# Side-chain replacements in a minibinder against a Tistrella NTF2 family protein

The starting design is a 72-residue helical minibinder with no reliably predicted position on its target, a nuclear transport factor 2 (NTF2) family protein from Tistrella. Every structure and every reported effect on binding comes from computation, not from experiment.

Target sequence, possibly one domain of the protein: MMPIWRISTRSAGCLWNIQGGFWTDPPTGIRKPRPLTLKKGRHMSAERNKRVVQDFCDLFGRPAIDEALGMMTGDATWWINGKPHLFAGSGTRTKAEMAVIWPGLYALLDGGLQMNVLDMIAEGDRVAAEIRSHAVTRTGQVYENDYHMLFTLRDGRIARVKEYTDLMHAAEIFG

Starting binder: MSRREREHEELIRQAREFISEMKFAHRMILKHGADPEIIRAYIRRLRKTFERLFGDDPEAMRLFEEALEEMR

The two are predicted to dock like this:
Amino acid sequence: MMPIWRISTRSAGCLWNIQGGFWTDPPTGIRKPRPLTLKKGRHMSAERNKRVVQDFCDLFGRPAIDEALGMMTGDATWWINGKPHLFAGSGTRTKAEMAVIWPGLYALLDGGLQMNVLDMIAEGDRVAAEIRSHAVTRTGQVYENDYHMLFTLRDGRIARVKEYTDLMHAAEIFG
Amino acid sequence: MSRREREHEELIRQAREFISEMKFAHRMILKHGADPEIIRAYIRRLRKTFERLFGDDPEAMRLFEEALEEMR
């Protein structure tokens, strides 16, 4: 019949599901700290989300871009700062568009795009990462950039990326 | 417009986006590494992906083949 653009959104089997059900409110008049289970669950989610982002970034350097795509939700988007009329790489791409552009980008490189995570902050379903990249093109040019990336996760997979980077250097190498 | 027509229009829009990105990446490859073997491998990979996603839609396949001819 028809190919389905939608990629299966079956969540990775995460044993740690932070559904409400352990929380009981204290009597009125005195505020109690939240139950350890709920607080612990939020901490475990943040640490789990950091691991997902770290693993995701590491795949670009191997490179293992098909595995990286597999860590994203079917409806995932990736936005790069800037104006598309000034730098064609800027703007929002769907997972399907990433599946096209990433292999093309890697065809230009001698090896992968090393994504060195320098720092991460996580809260709720979001991870903010400071990243420095390194790659060498097949013509010997060096691409070294700095990034701030804001990841939004859903069910242990990346649903949205907002990438902020030096567009002048990106345009010099890939423009 | 029927649901089937909306779904078809959306599929064709997605196919055109795929093709647009392919043309962009192809220009990058030509600019930075015009080894014909690398270009052929890239096109072969994209054909496989496109067929998996859109291969049952004749209009999408026609658009894809037209784009490949334009890129030759």

Each variant is built on and compared with the reference, the best design so far. All replacements are in the binder.

## 1. E17G, M22H, M28G and F54Q

Three replacements fall in helix 1, and F54Q in helix 2; none of the old residues has reliable contacts. The variant is a poorer predicted binder and is discarded. Its placement remains uncertain. Two glycines and the loss of nonpolar side chains may destabilize the helices.

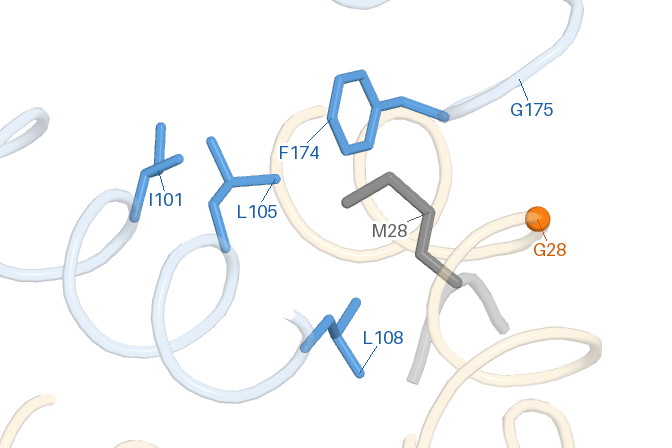
M28G near target I101, L105, L108 and F174, with the old side chain gray, the new one orange and target residues blue, as in all close-ups. Here and below, any dashes link polar atoms that lie close in one sampled model; a bond that most other predictions lack is treated as absent in the text.

## 2. Q14R, Y42T and R52L

Q14 lies in helix 1, and Y42 and R52 in helix 2, all without known contacts. Together the replacements give a poorer predicted binder, which is dropped. No dependable pose emerges to explain the decline.

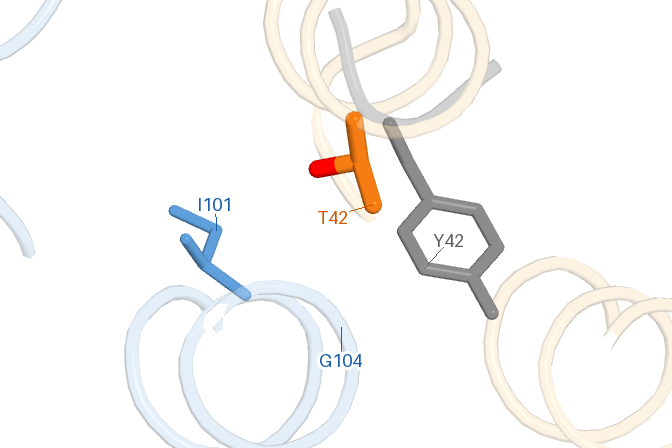
Y42T near target I101 and G104, with the old binder laid onto the new pose.

## 3. R52M

Uncharged methionine replaces R52, which has no established partner. Predicted binding is essentially unchanged, and the reference stays. The binder still lacks a defined position.

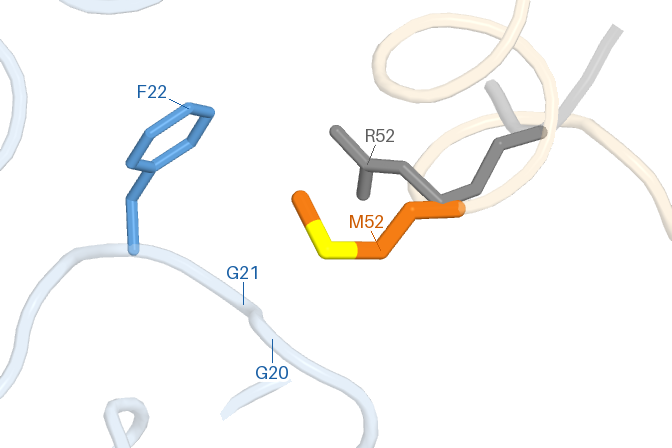
R52M beside target G20, G21 and F22.

## 4. R40E

This replacement reverses the charge of R40, a helix 2 residue with no assignable contacts. The variant is neither a better nor a poorer predicted binder and is not kept. Its pose is also unresolved.

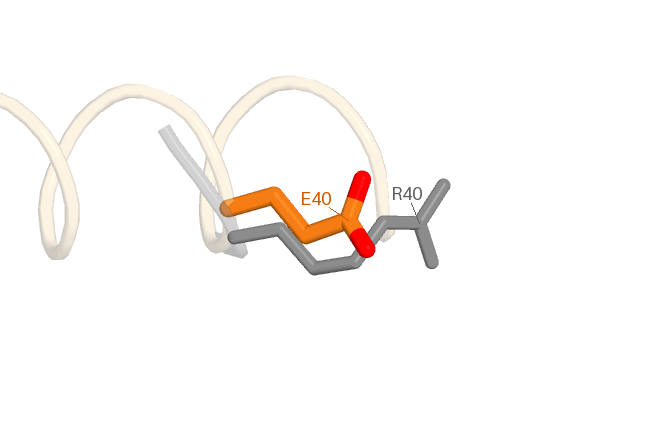
R40E, with no target residue close enough to draw.

## 5. Y42F, R45V, L46S and R52K

Four helix 2 residues change, none with known contacts. The result is a poorer predicted binder, so the starting design remains the reference. Valine and serine favor helices less than the residues they replace, but with no reliable pose the cause is unclear.

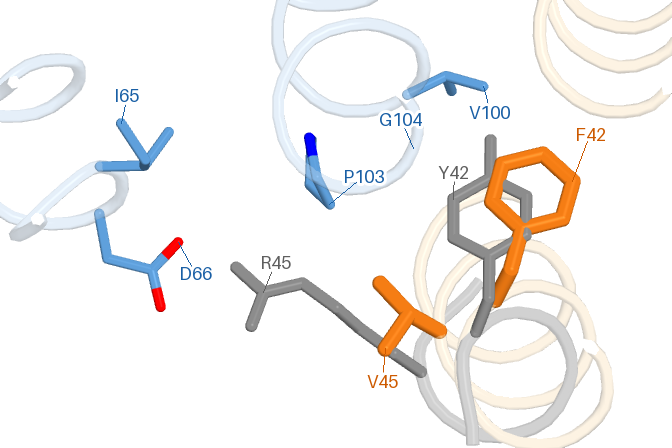
Y42F and R45V near target I65, D66, V100, P103 and G104.

## 6. Y42F

This replacement removes only the hydroxyl of Y42, whose surroundings are so far undefined. The variant is a far better predicted binder and becomes the reference.

The binder now has a well-defined pose, with F42 against target P103 and G104. Glycine has no side chain, so a flat ring can lie close to the target helix there, and phenylalanine probably benefits from having no hydroxyl to bury. The other replacements in variant 5 apparently masked this gain.

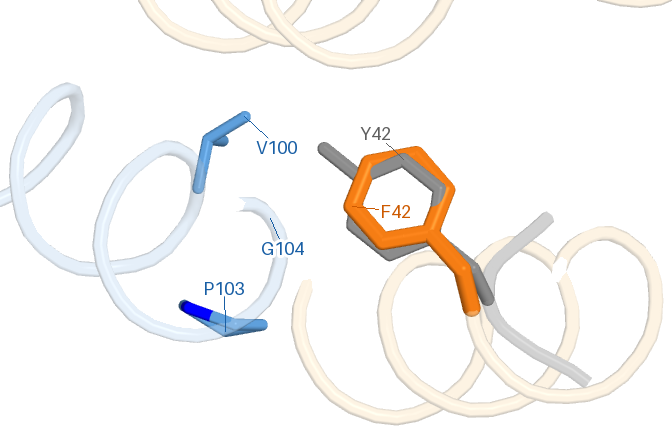
Y42F with target V100, P103 and G104.

## 7. E21N, F42Y and R45I

Binder E21, in helix 1, forms a salt bridge with target R93 and touches V100, I101 and the like-charged E97. Binder F42 covers target P103 and G104, while R45 contacts target I65 and P103 and pairs with D66.

This far poorer predicted binder is rejected. The defined pose disappears. Restoring the hydroxyl plausibly contributes, but two salt-bridging side chains are removed as well.

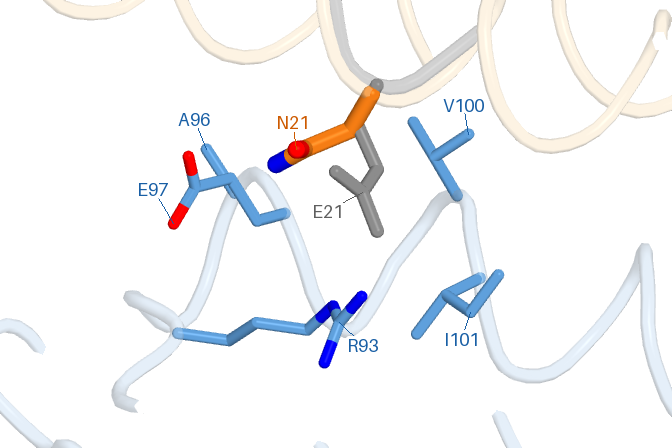
E21N near target R93, E97, V100 and I101, with the variant laid onto the reference pose.

## 8. F18I

Binder F18, in helix 1, rests on target V100. Isoleucine there makes a poorer predicted binder and is not retained.

The pose shifts, and I18 meets target A96 and E97 instead. Binder E17 loses target E97, E21 loses target V100, and H32 loses a hydrogen bond to the backbone of target F174. The ring's longer reach may help hold helix 1 in place.

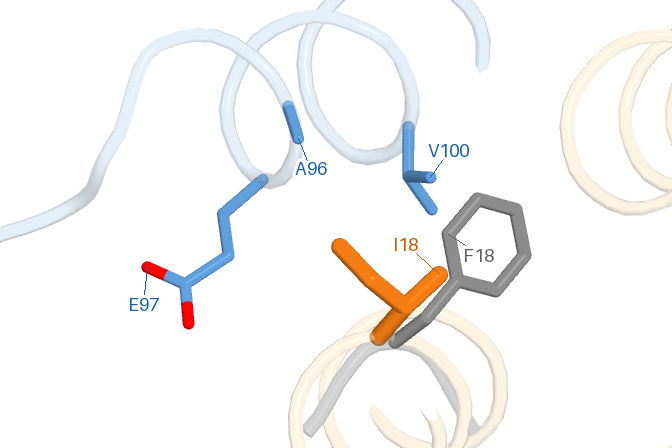
F18I with target A96, E97 and V100, the old binder laid onto the new pose.

## 9. E21M, F24I and I29L

In helix 1, E21 lies across target E97, V100 and I101 while pairing with R93. Binder F24 touches target A88 and I101, and I29 touches target G104, A107 and L108. The combination is a better predicted binder and is the new reference.

In a shifted pose, M21 keeps target E97, V100 and I101, L29 keeps target A107 and L108, and I24 has no persistent contact. Binder E17 leaves target E97. Removing a negative charge beside that glutamate may outweigh the lost salt bridge, although no replacement is tested separately.

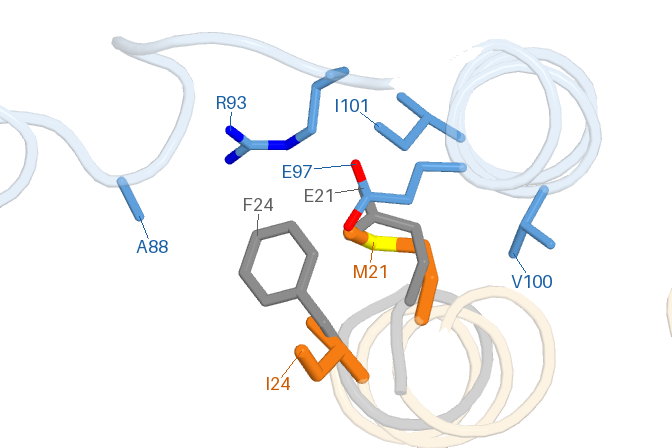
E21M and F24I with target A88, R93, E97, V100 and I101.

## 10. L53M

Binder L53, in helix 2, makes no lasting target contact. With methionine, the design is a far better predicted binder, and it takes over as the reference.

The pose moves again, yet M53 only grazes target A96 and A99. These contacts do not explain so large a gain; the flexible side chain may let the binder settle differently.

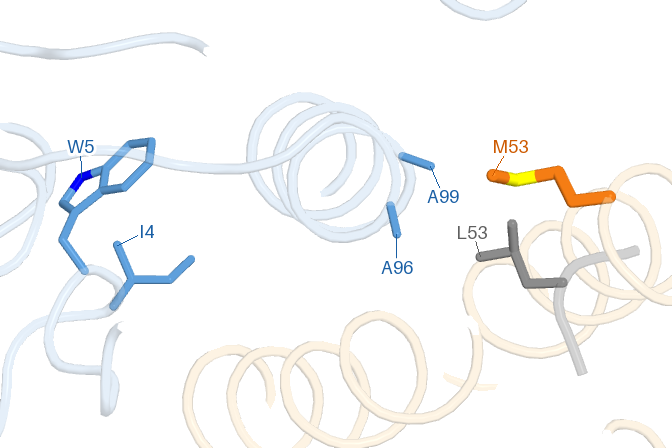
L53M near target I4, W5, A96 and A99.

## 11. R45W

Binder R45 lies against target I65 and P103 and forms a salt bridge with D66. Tryptophan yields a far poorer predicted binder and is discarded.

The binder shifts, placing W45 against target W5, D66 and P103. A bulky ring probably suits the aspartate less than a flexible polar side chain does.

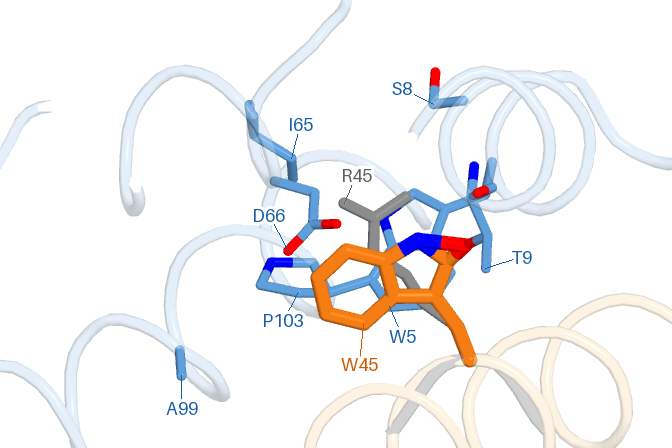
R45W with target W5, I65, D66 and P103, the old binder laid onto the new pose.

## 12. E17N

Binder E17 touches target T94 and hydrogen-bonds to it. The shorter, neutral asparagine makes a far poorer predicted binder, and E17 stays.

In the altered pose, N17 contacts target E97 instead, and binder L29 loses target A107. The bond to the threonine likely helps align helix 1, and asparagine may be too short to maintain it.

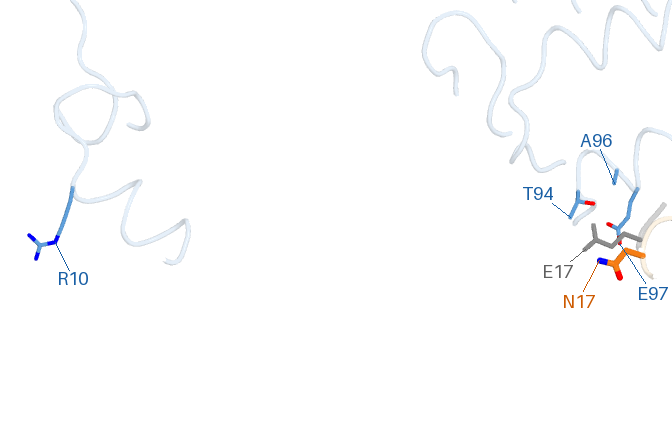
E17N with target T94, A96 and E97.

## 13. A25V, H32K, R40E and R45Q

In helix 1, A25 just brushes target V100 and H32 rests on target L108. In helix 2, R40 has no stable contact, while R45 touches target I65 and P103 and pairs with D66. The variant is a better predicted binder, and all four replacements carry forward.

Binder V25 now packs against target V100, and K32 keeps target L108 while hydrogen-bonding to the backbone of G175. Binder Q45 keeps target P103 and hydrogen-bonds to D66, as binder T49 now does too. E40 remains without a partner. Fuller packing and new hydrogen bonds may share the credit.

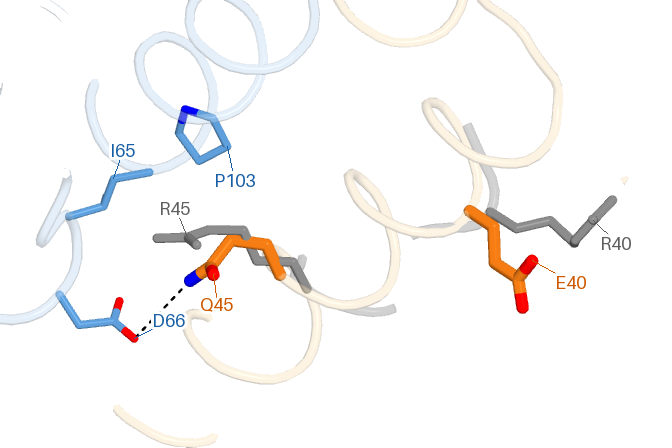
R45Q and R40E, shown with target I65, D66 and P103.

## 14. L46A

Binder L46, in helix 2, packs against target V100 and P103. Shortening it to alanine gives a poorer predicted binder, which is set aside.

A46 makes no consistent contact. Binder M22 and F42 gain target V100, and V25 gains target I101, but these apparently fail to compensate for the missing nonpolar bulk.

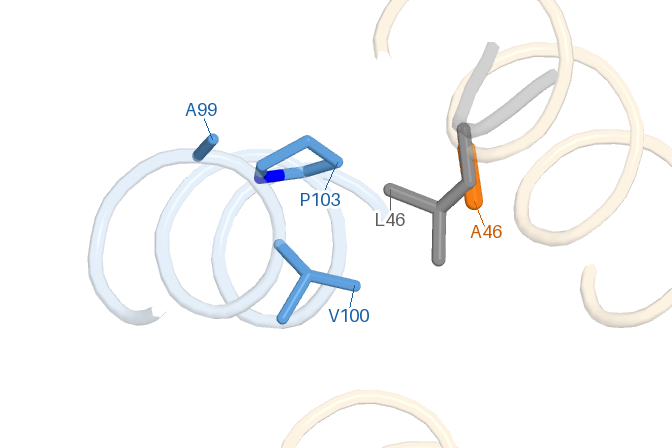
L46A with target A99, V100 and P103.

## 15. E17Q, M22L, L29I and K32E

Along helix 1, E17 hydrogen-bonds to target T94, M22 lightly touches target V100, and L29 covers target A107 and L108. Binder K32 contacts target L108 and the backbone of G175. The variant is a far poorer predicted binder and is not adopted.

No reliable pose survives. The hydrogen bonds at both ends of the helix 1 contact surface may be disturbed, since glutamate, for example, cannot donate one as lysine does. Individual effects cannot be separated.

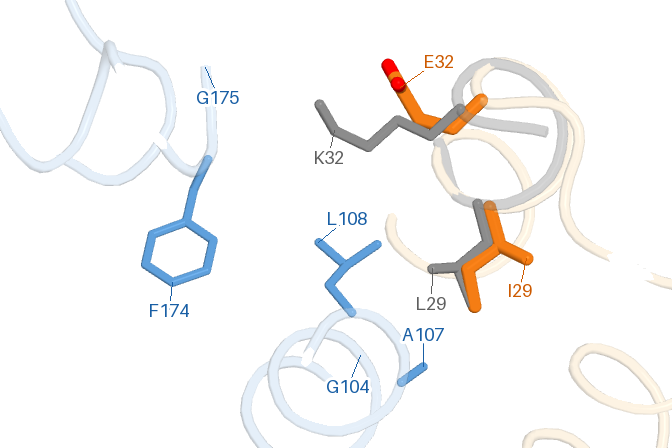
K32E and L29I near target A107, L108, F174 and G175, with the variant laid onto the reference pose.

## 16. F42Y, R52P and M53L

In helix 2, F42 lies on target P103 and G104, R52 touches target D66, and M53 skims target A96 and A99. A far poorer predicted binder results, leaving the reference in place.

The pose shifts. Binder Y42 keeps the ring's contacts and hydrogen-bonds to the backbone of target V100, so the hydroxyl can be accommodated. P52 loses target contact, L53 meets target F22, and E17 loses its bond to target T94. Proline probably distorts the helix, but two earlier favorable replacements are also reversed.

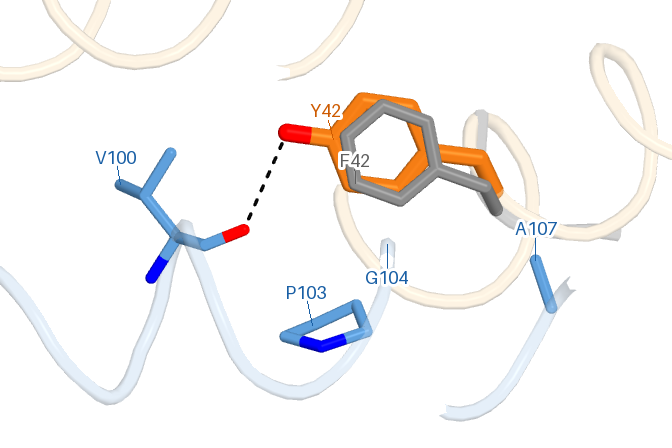
F42Y with target V100, P103, G104 and A107, the old binder laid onto the new pose.

## 17. L46V

Valine replaces L46, which contacts target V100 and P103. The variant is a comparable predicted binder, and the reference keeps leucine.

V46 preserves both contacts, while binder M22 and F42 gain target V100 and Q45 gains target I65. Unlike alanine, valine seems large enough to fill this space.

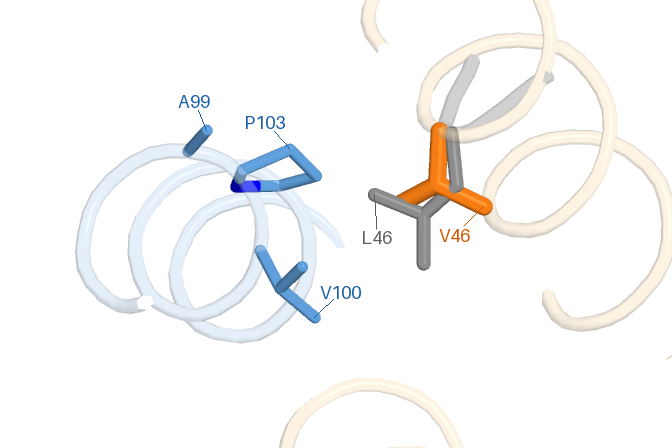
L46V with target A99, V100 and P103.

## 18. L29K

Binder L29 sits on target A107 and L108. Lysine produces a far poorer predicted binder and is rejected.

K29 makes only a glancing contact with target G104. Binder K32 loses target L108, and I38 loses target A107 and R138. New contacts elsewhere, including a hydrogen bond from binder Q14 to the backbone of target G74, do not compensate. A charge on this nonpolar patch likely loosens the surrounding packing.

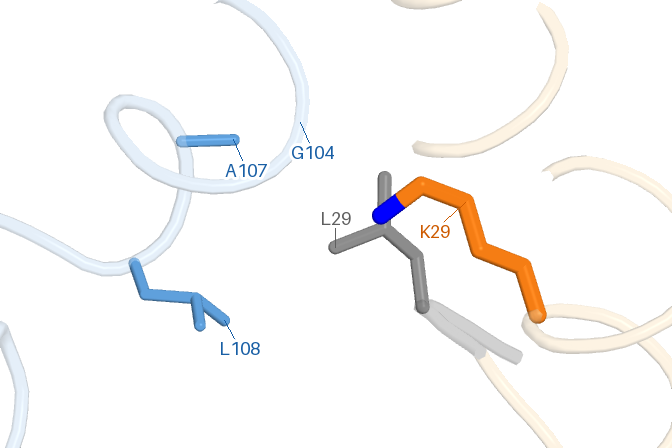
L29K with target G104, A107 and L108.

## The best design and what the target favors

Variant 13 is the best design overall, a far better predicted binder than the start, with a confidently modelled interface. It carries E21M, F24I, A25V, I29L, H32K, R40E, Y42F, R45Q and L53M.

Final binder: MSRREREHEELIRQAREFISMMKIVHRMLLKKGADPEIIEAFIRQLRKTFERMFGDDPEAMRLFEEALEEMR

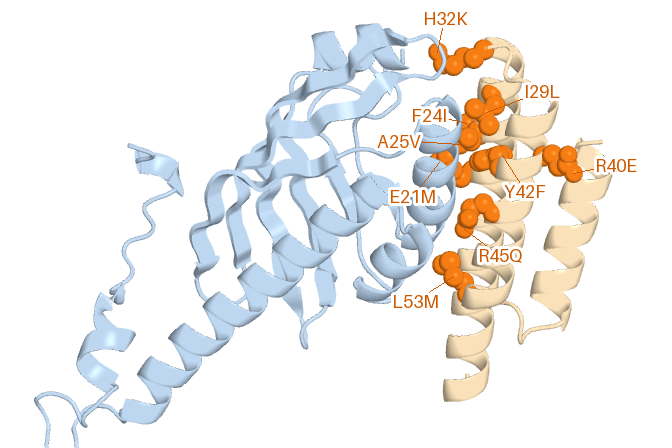
The final complex, with the target pale blue, the binder pale orange and side chains that differ from the start as orange spheres.

The predictions favor nonpolar coverage of the target helix running from A96 to L108. Binder F18, M21, V25 and L46 surround target V100, and F42 lies on target P103 and G104. Binder M28 and L29 cover target L108, and L29 and I38 meet target A107. Phenylalanine is preferred at binder positions 18 and 42, and leucine or valine at 46. Methionine is favored at 53, although its direct contacts are slight.

Polar groups suit the edges: binder E17 bonds to target T94, K32 to the backbone of target G175, and Q45 and T49 to target D66. The support for M21, V25, K32 and Q45 comes only from combined replacements.

The predictions argue against lysine at binder position 29, tryptophan at 45, asparagine at 17, isoleucine at 18 and alanine at 46. Tyrosine at 42 is also disfavored, as, less certainly, are glycine or proline within the binder's helices.